The target, PTS transporter subunit EIIB from an unclassified Cellulomonas (possibly one domain of it): MTEVDAARVADALLAAVGGVGNIALLTRCWARLRFELVNPDAVDRDAVSAVPEVVLGVHQHGQFQVVLRAGLLETFAALENLLLQPRPAQDRRDEDAPYER

The starting nanobody: QVQLQESGGGLVQAGGSLRLSCAASGQTSGIDTMGWFRQAPGKEREFVALIIWDSGSAYYADSVQGRFTISRDNAETTVYLQMNSLKPEDTAVYYCAADVPNPDNPRLFYDYWGQGTQVTVSS

The site spans several target strands and neighbouring loops. It offers an aromatic side chain, Trp30, the positive charges of Arg28, Arg32 and Arg34, and a hydrophobic patch of Val55, Leu56 and Val67. The nanobody meets it with its framework and all three binding loops, CDR1 to CDR3.

All structures and effects on binding here are a prediction model's presumably reasonable guesses, not measurements. Numbering runs sequentially along each chain, without an antibody scheme, and residues below are the binder's unless marked as the target's.

## Round 1: position 59

What does p.Tyr59Gly, in CDR2, do to the starting design? It is predicted to impair binding. Tyrosine rests against target Leu56, whereas glycine only grazes target Val55 and Leu56, probably leaving that patch less covered.

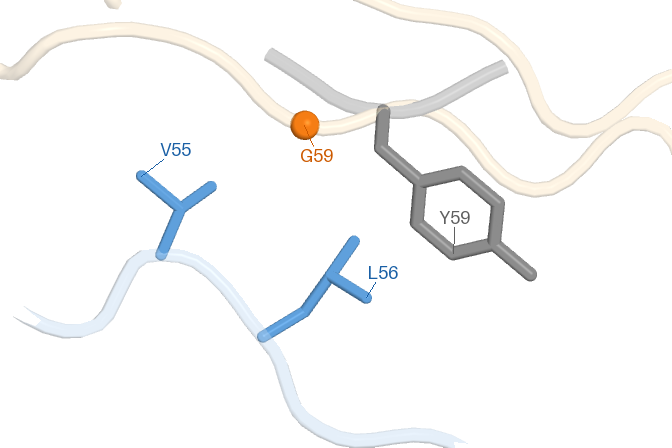
Position 59 in p.Tyr59Gly, with the old residue gray, the new orange, and target Val55 and Leu56 blue. In every panel, a dashed line is a polar contact in that particular model; the discussion ignores those that don't recur across predictions.

## Round 2: position 52

Does trimming one carbon from CDR2 with p.Ile52Val matter? Predicted affinity rises, and this variant becomes the current lead. Both side chains merely brush target Gln60, so the contacts do not explain the gain.

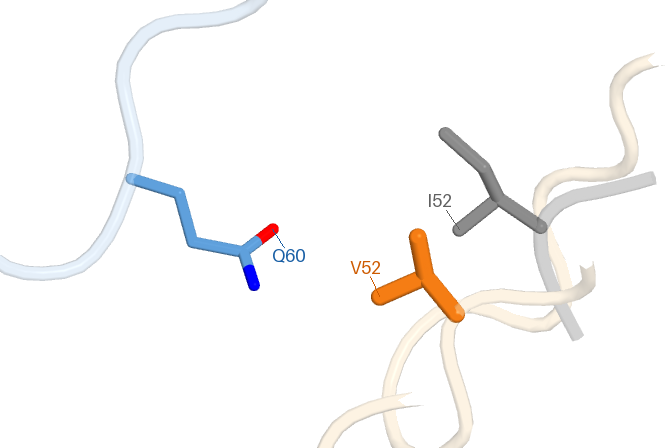
The p.Ile52Val substitution beside target Gln60.

## Round 3: position 111

How does p.Asp111Gly, in CDR3, fare? The modelled interaction gets much weaker. Aspartate lies against target Cys29 and Trp30 and hydrogen-bonds to the latter's backbone. With glycine the binder cannot be placed reliably, suggesting that Asp111 is an anchor.

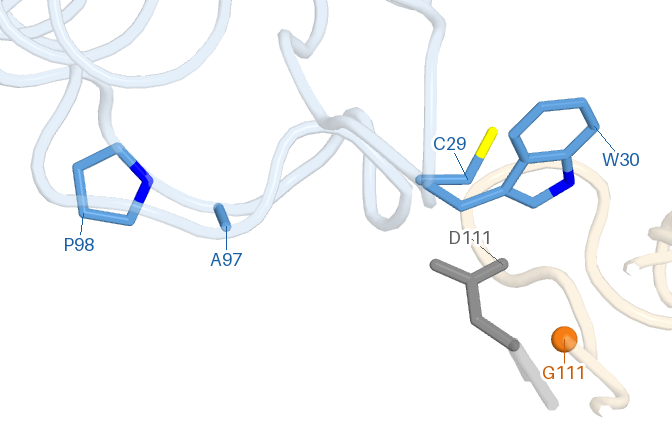
The p.Asp111Gly substitution with target Cys29 and Trp30.

## Round 4: positions 32, 33 and 108

What comes of p.Asp32Glu + p.Thr33Asp + p.Leu108Glu, across CDR1 and CDR3? Predicted affinity falls. Residue 32 loses its hydrogen bonds to target Gln60 and His61, and both it and Asp99 switch salt bridges from target Arg32 to Arg34. The acids at 33 and 108 find no firm partner, despite the positive surface.

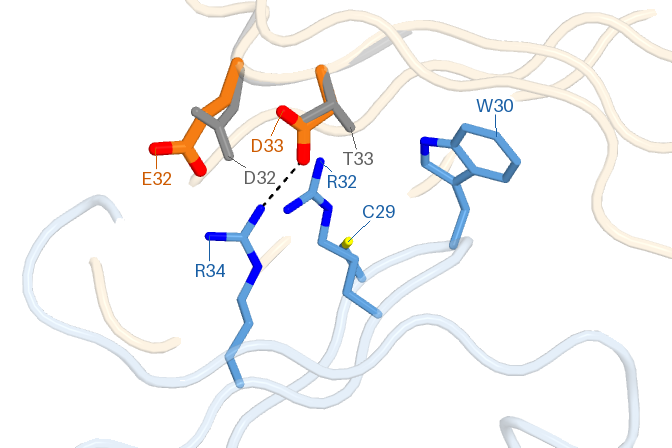
The p.Asp32Glu + p.Thr33Asp pair near target Arg32 and Arg34, with the old binder overlaid on the variant's pose.

## Round 5: positions 50, 59 and 99

And p.Leu50His + p.Tyr59Met + p.Asp99Ser, in CDR2 and CDR3? Together they are predicted to destabilize the complex greatly. His50 adds a hydrogen bond to target Arg32, and Met59 still covers target Leu56. However, target Arg32 loses its salt bridges to both Asp99 and Asp32, a plausible cost, though no substitution is tested alone.

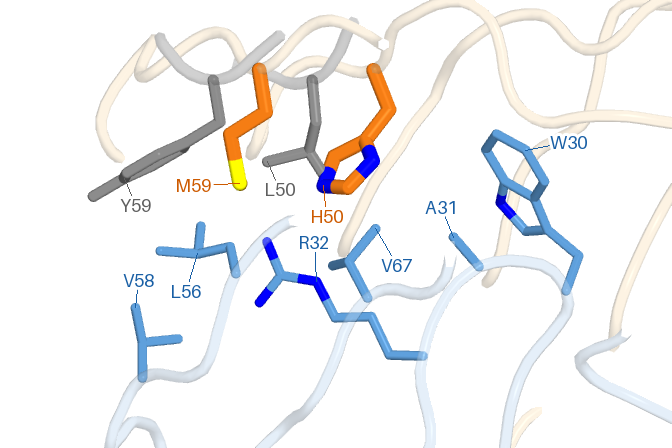
The p.Leu50His + p.Tyr59Met pair with target Trp30, Arg32 and Leu56.

## Round 6: positions 52, 101 and 108

Where does p.Val52Met + p.Pro101Tyr + p.Leu108Gln take the same two loops? Predicted affinity falls sharply. Met52 reaches target Leu56 and Tyr101 reaches target His61, while Gln108 holds nothing steadily. The binder moves, Phe47 leaves target Val67, and Asp99 loses its hydrogen bond to target Trp30. The new contacts may come at the expense of the existing fit.

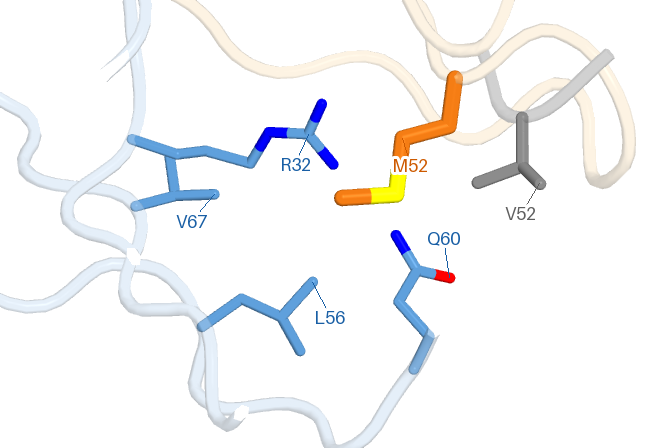
The p.Val52Met substitution with target Leu56 and Gln60.

## Round 7: positions 32, 109 and 111

What follows from p.Asp32Asn + p.Phe109Tyr + p.Asp111Asn, in CDR1 and CDR3? The set is predicted to impair binding severely, and no dependable arrangement emerges. In the current lead, Asp32 pairs with target Arg32, Phe109 rests on target Arg34 and His61, and Asp111 holds the target's Trp30 backbone. Neutralizing two acids could be responsible, but so could the added hydroxyl.

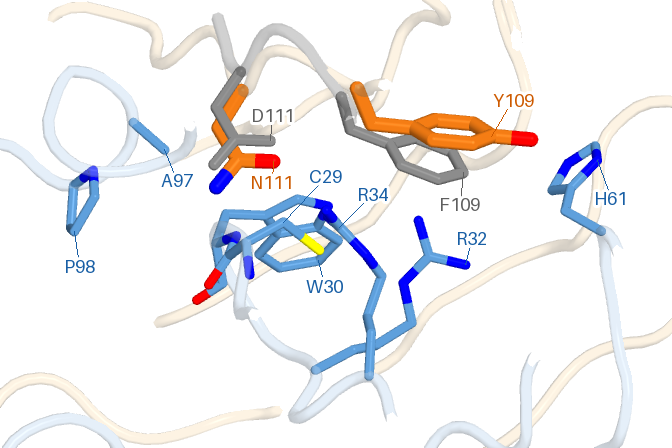
The p.Phe109Tyr + p.Asp111Asn pair, overlaid on the earlier pose, near target Trp30, Arg34 and His61.

## Round 8: position 50

How does an aromatic ring in CDR2, p.Leu50Tyr, compare? The modelled interaction gets stronger, and Tyr50 joins Val52 in the current lead. Leucine contacts target Trp30, while tyrosine also reaches target Arg32 and Val67. Its broad ring probably fills this space better, outweighing a lost hydrogen bond between Asp99 and target Trp30.

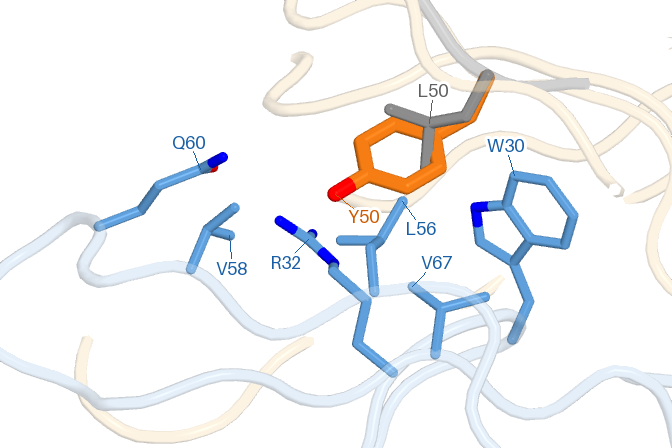
The p.Leu50Tyr substitution among target Trp30, Arg32 and Val67.

## Round 9: position 109

What happens when p.Phe109Ala shortens a CDR3 side chain? Predicted affinity drops steeply. The ring lies against target Arg34, which alanine scarcely reaches. The binder shifts and loses, among other links, the salt bridge from Asp32 to target Arg32. In this version of the loop, the ring seems to steady the fit.

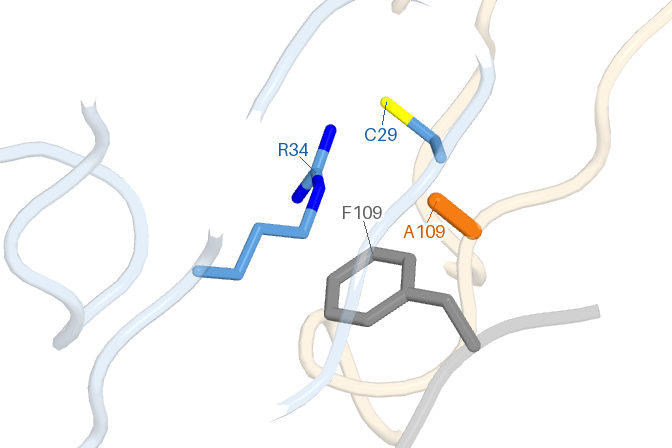
The p.Phe109Ala substitution with target Cys29 and Arg34.

## Round 10: positions 50, 99 and 109

What about p.Tyr50Leu + p.Asp99Tyr + p.Phe109Glu, in CDR2 and CDR3? The modelled interaction becomes far weaker, with no trustworthy placement. The set undoes round 8, removes an acid bridging target Arg32 and Arg34, and takes the ring off target Arg34. All three may contribute.

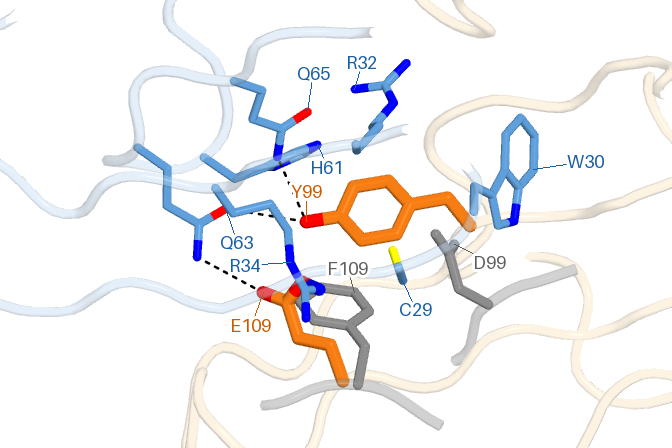
The p.Asp99Tyr + p.Phe109Glu pair with target Trp30, Arg32 and Arg34.

## Round 11: position 32

Does lengthening a CDR1 acid with p.Asp32Glu alone make a difference? It is predicted to destabilize the complex markedly. Glutamate keeps target Arg32 and His61 but loses the salt bridge to target Arg34. The binder repositions and framework Glu44 leaves target Met1, so length appears to matter alongside charge.

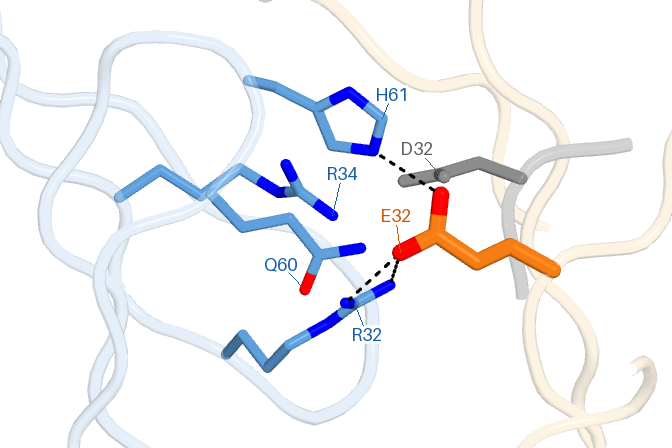
The p.Asp32Glu substitution with target Arg32, Arg34 and His61.

## Round 12: positions 50, 52 and 97

How do CDR2 and CDR3 respond to p.Tyr50Trp + p.Val52Ser + p.Ala97Glu? Predicted affinity falls a long way. Trp50 spreads over the hydrophobic patch, Glu97 pairs with target Arg32, and Ser52 still skims target Gln60. Yet the binder shifts, and residues 33, 50 and 97 all lose their hold on target Trp30, which probably costs more.

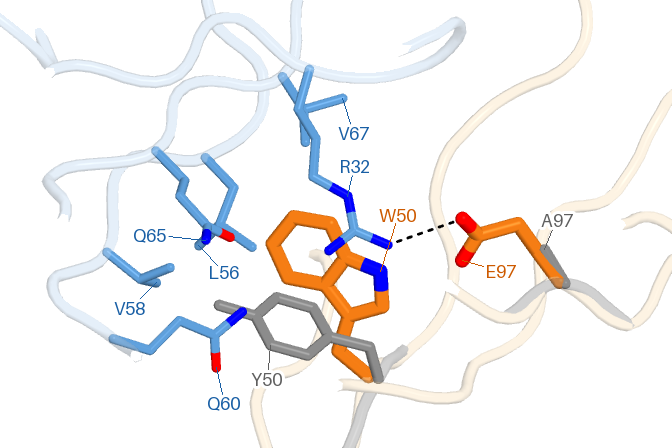
The p.Tyr50Trp + p.Ala97Glu pair near target Arg32, Leu56 and Val67, with the old binder overlaid on the variant's pose.

## Round 13: positions 108 to 110

What does p.Leu108Ala + p.Phe109Ala + p.Tyr110Asp do in CDR3? It is predicted to improve binding, and all three substitutions enter the current lead. Ala108 eases off target Thr27, residue 109 moves from target Arg34 to Cys29, and residue 110 still has no lasting contact. In CDR2, Val52 now settles on target Gln60 and Asp54 hydrogen-bonds to target His61.

Alone, p.Phe109Ala sharply lowers predicted affinity, so its neighbours change the result, perhaps by letting the loop sit differently.

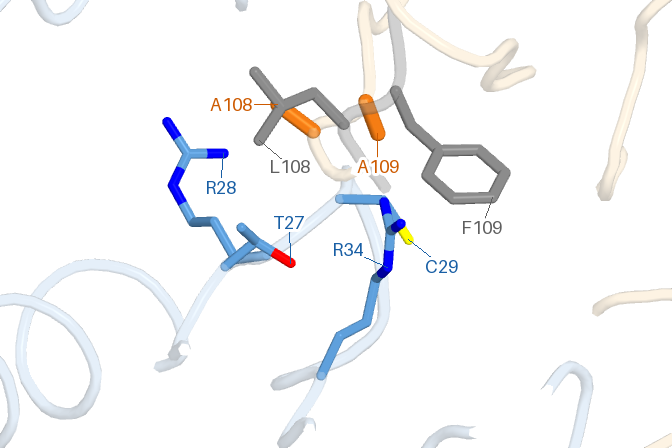
The p.Leu108Ala + p.Phe109Ala pair with target Thr27, Cys29 and Arg34.

## Round 14: position 99

How does a longer CDR3 acid, p.Asp99Glu, fare? The modelled interaction weakens greatly, leaving the binder's position uncertain. Aspartate fits against target Cys29 and Trp30 while pairing with target Arg32, and an extra carbon may spoil that geometry.

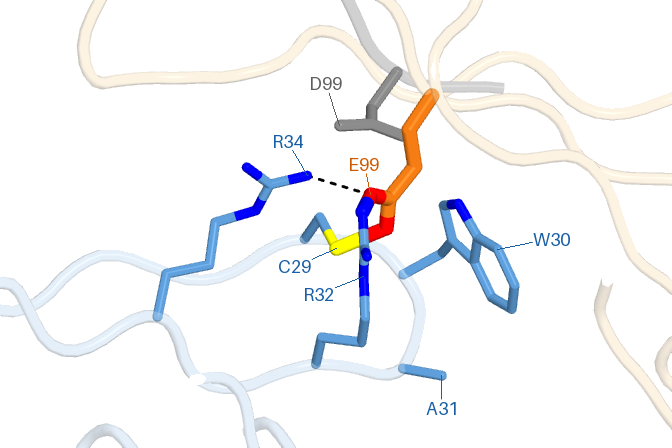
The p.Asp99Glu substitution with target Cys29, Trp30 and Arg32.

## Round 15: position 33

What is the effect of p.Thr33Gly, in CDR1? It is predicted to impair binding heavily. Threonine's hydrogen bond to target Trp30 disappears, the binder moves, and Asp32 trades target Arg32 for Arg34. Thr33 may help align the interface.

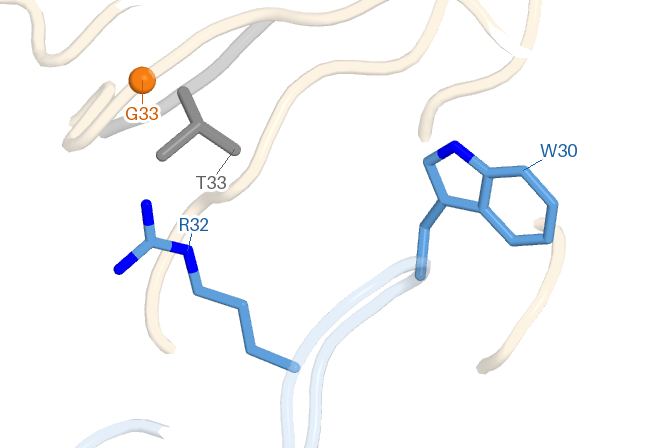
The p.Thr33Gly substitution with target Trp30 and Arg32.

## Round 16: position 35

And p.Gly35Arg, further along CDR1? Predicted affinity plunges, and no reliable complex is found. Glycine sits just within reach of target Trp30, so a large side chain probably takes space that the ring needs.

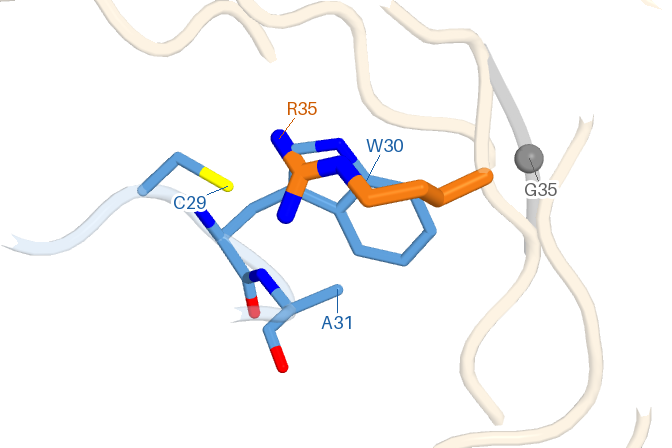
The p.Gly35Arg substitution, overlaid on the earlier pose, with target Cys29, Trp30 and Ala31.

## Round 17: positions 35, 108 and 111

What does p.Gly35Asp + p.Ala108Ser + p.Asp111Ile bring to CDR1 and CDR3? It is predicted to destabilize the complex severely, and the binder's placement is unclear. Isoleucine cannot reproduce aspartate's salt bridge to target Arg28 or its side-chain hydrogen bonding, and Asp35 may crowd target Trp30. Ala108 makes only light contacts, but the effects cannot be separated.

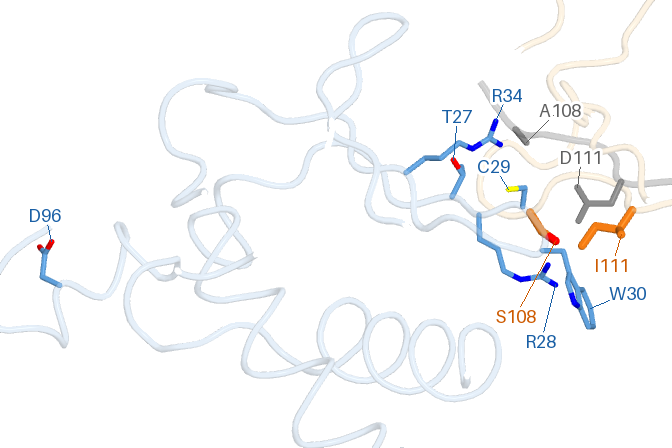
The p.Ala108Ser + p.Asp111Ile pair with target Thr27, Arg28 and Trp30.

## Round 18: positions 33, 97 and 107

How about p.Thr33Met + p.Ala97Ile + p.Arg107Tyr, in the same loops? The modelled interaction gets far weaker, without a dependable structure. Two small residues touching target Trp30 grow bulkier, and the charge that pairs with target Glu36 is removed. Crowding and lost attraction are both plausible causes.

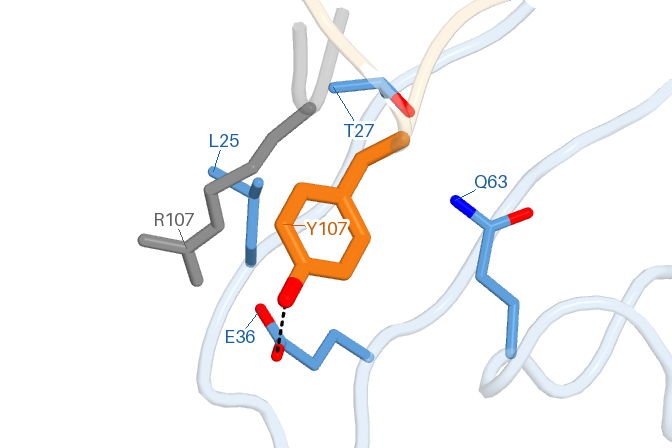
The p.Arg107Tyr substitution with target Leu25 and Glu36.

## Round 19: position 33

What does p.Thr33Trp do in CDR1? Predicted affinity falls steeply, and the binder cannot be positioned with confidence. Threonine hydrogen-bonds to target Trp30, and a bulky ring probably cannot fit in its place. Together with round 15, this suggests that a compact polar side chain suits the position.

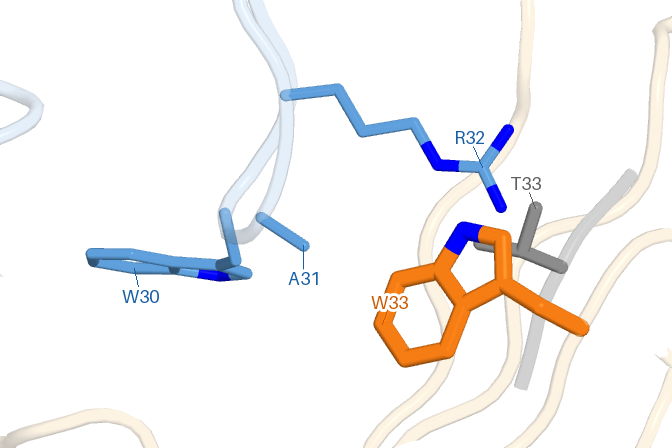
The p.Thr33Trp substitution with target Trp30, Ala31 and Arg32.

## The resulting design

The best design, from round 13, carries p.Leu50Tyr + p.Ile52Val + p.Leu108Ala + p.Phe109Ala + p.Tyr110Asp and is predicted to bind far better than the start, with a confidently modelled interface.

Its sequence: QVQLQESGGGLVQAGGSLRLSCAASGQTSGIDTMGWFRQAPGKEREFVAYIVWDSGSAYYADSVQGRFTISRDNAETTVYLQMNSLKPEDTAVYYCAADVPNPDNPRAADDYWGQGTQVTVSS

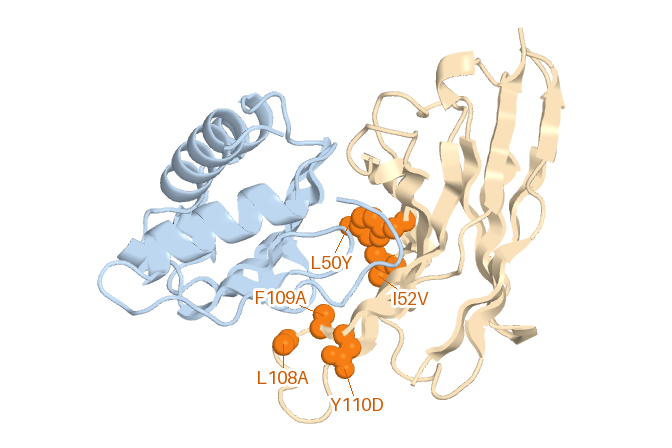
The whole complex, with the target pale blue, the binder pale orange, and side chains that differ from the start as orange spheres.

## What this target wants

The predictions favor a close fit around target Trp30: tyrosine at 50, threonine at 33 and small residues at 35 and 97. Framework Phe37 and Phe47 complete that enclosure, though neither is varied. Nearby, the ring of Tyr59 covers target Leu56.

They also favor short acids facing the target's arginines, with Asp32 and Asp99 at target Arg32, and Asp111 at target Arg28 and the Trp30 backbone. Arg107 supplies the opposite charge for target Glu36.

The predictions argue against lengthening Asp32 or Asp99, removing Asp111, or adding bulk at 33 or 35. Ala108, Ala109 and Asp110 are favored as a set, and Ala109 alone is not. New contacts that come with a looser hold on target Trp30 appear to be a poor trade.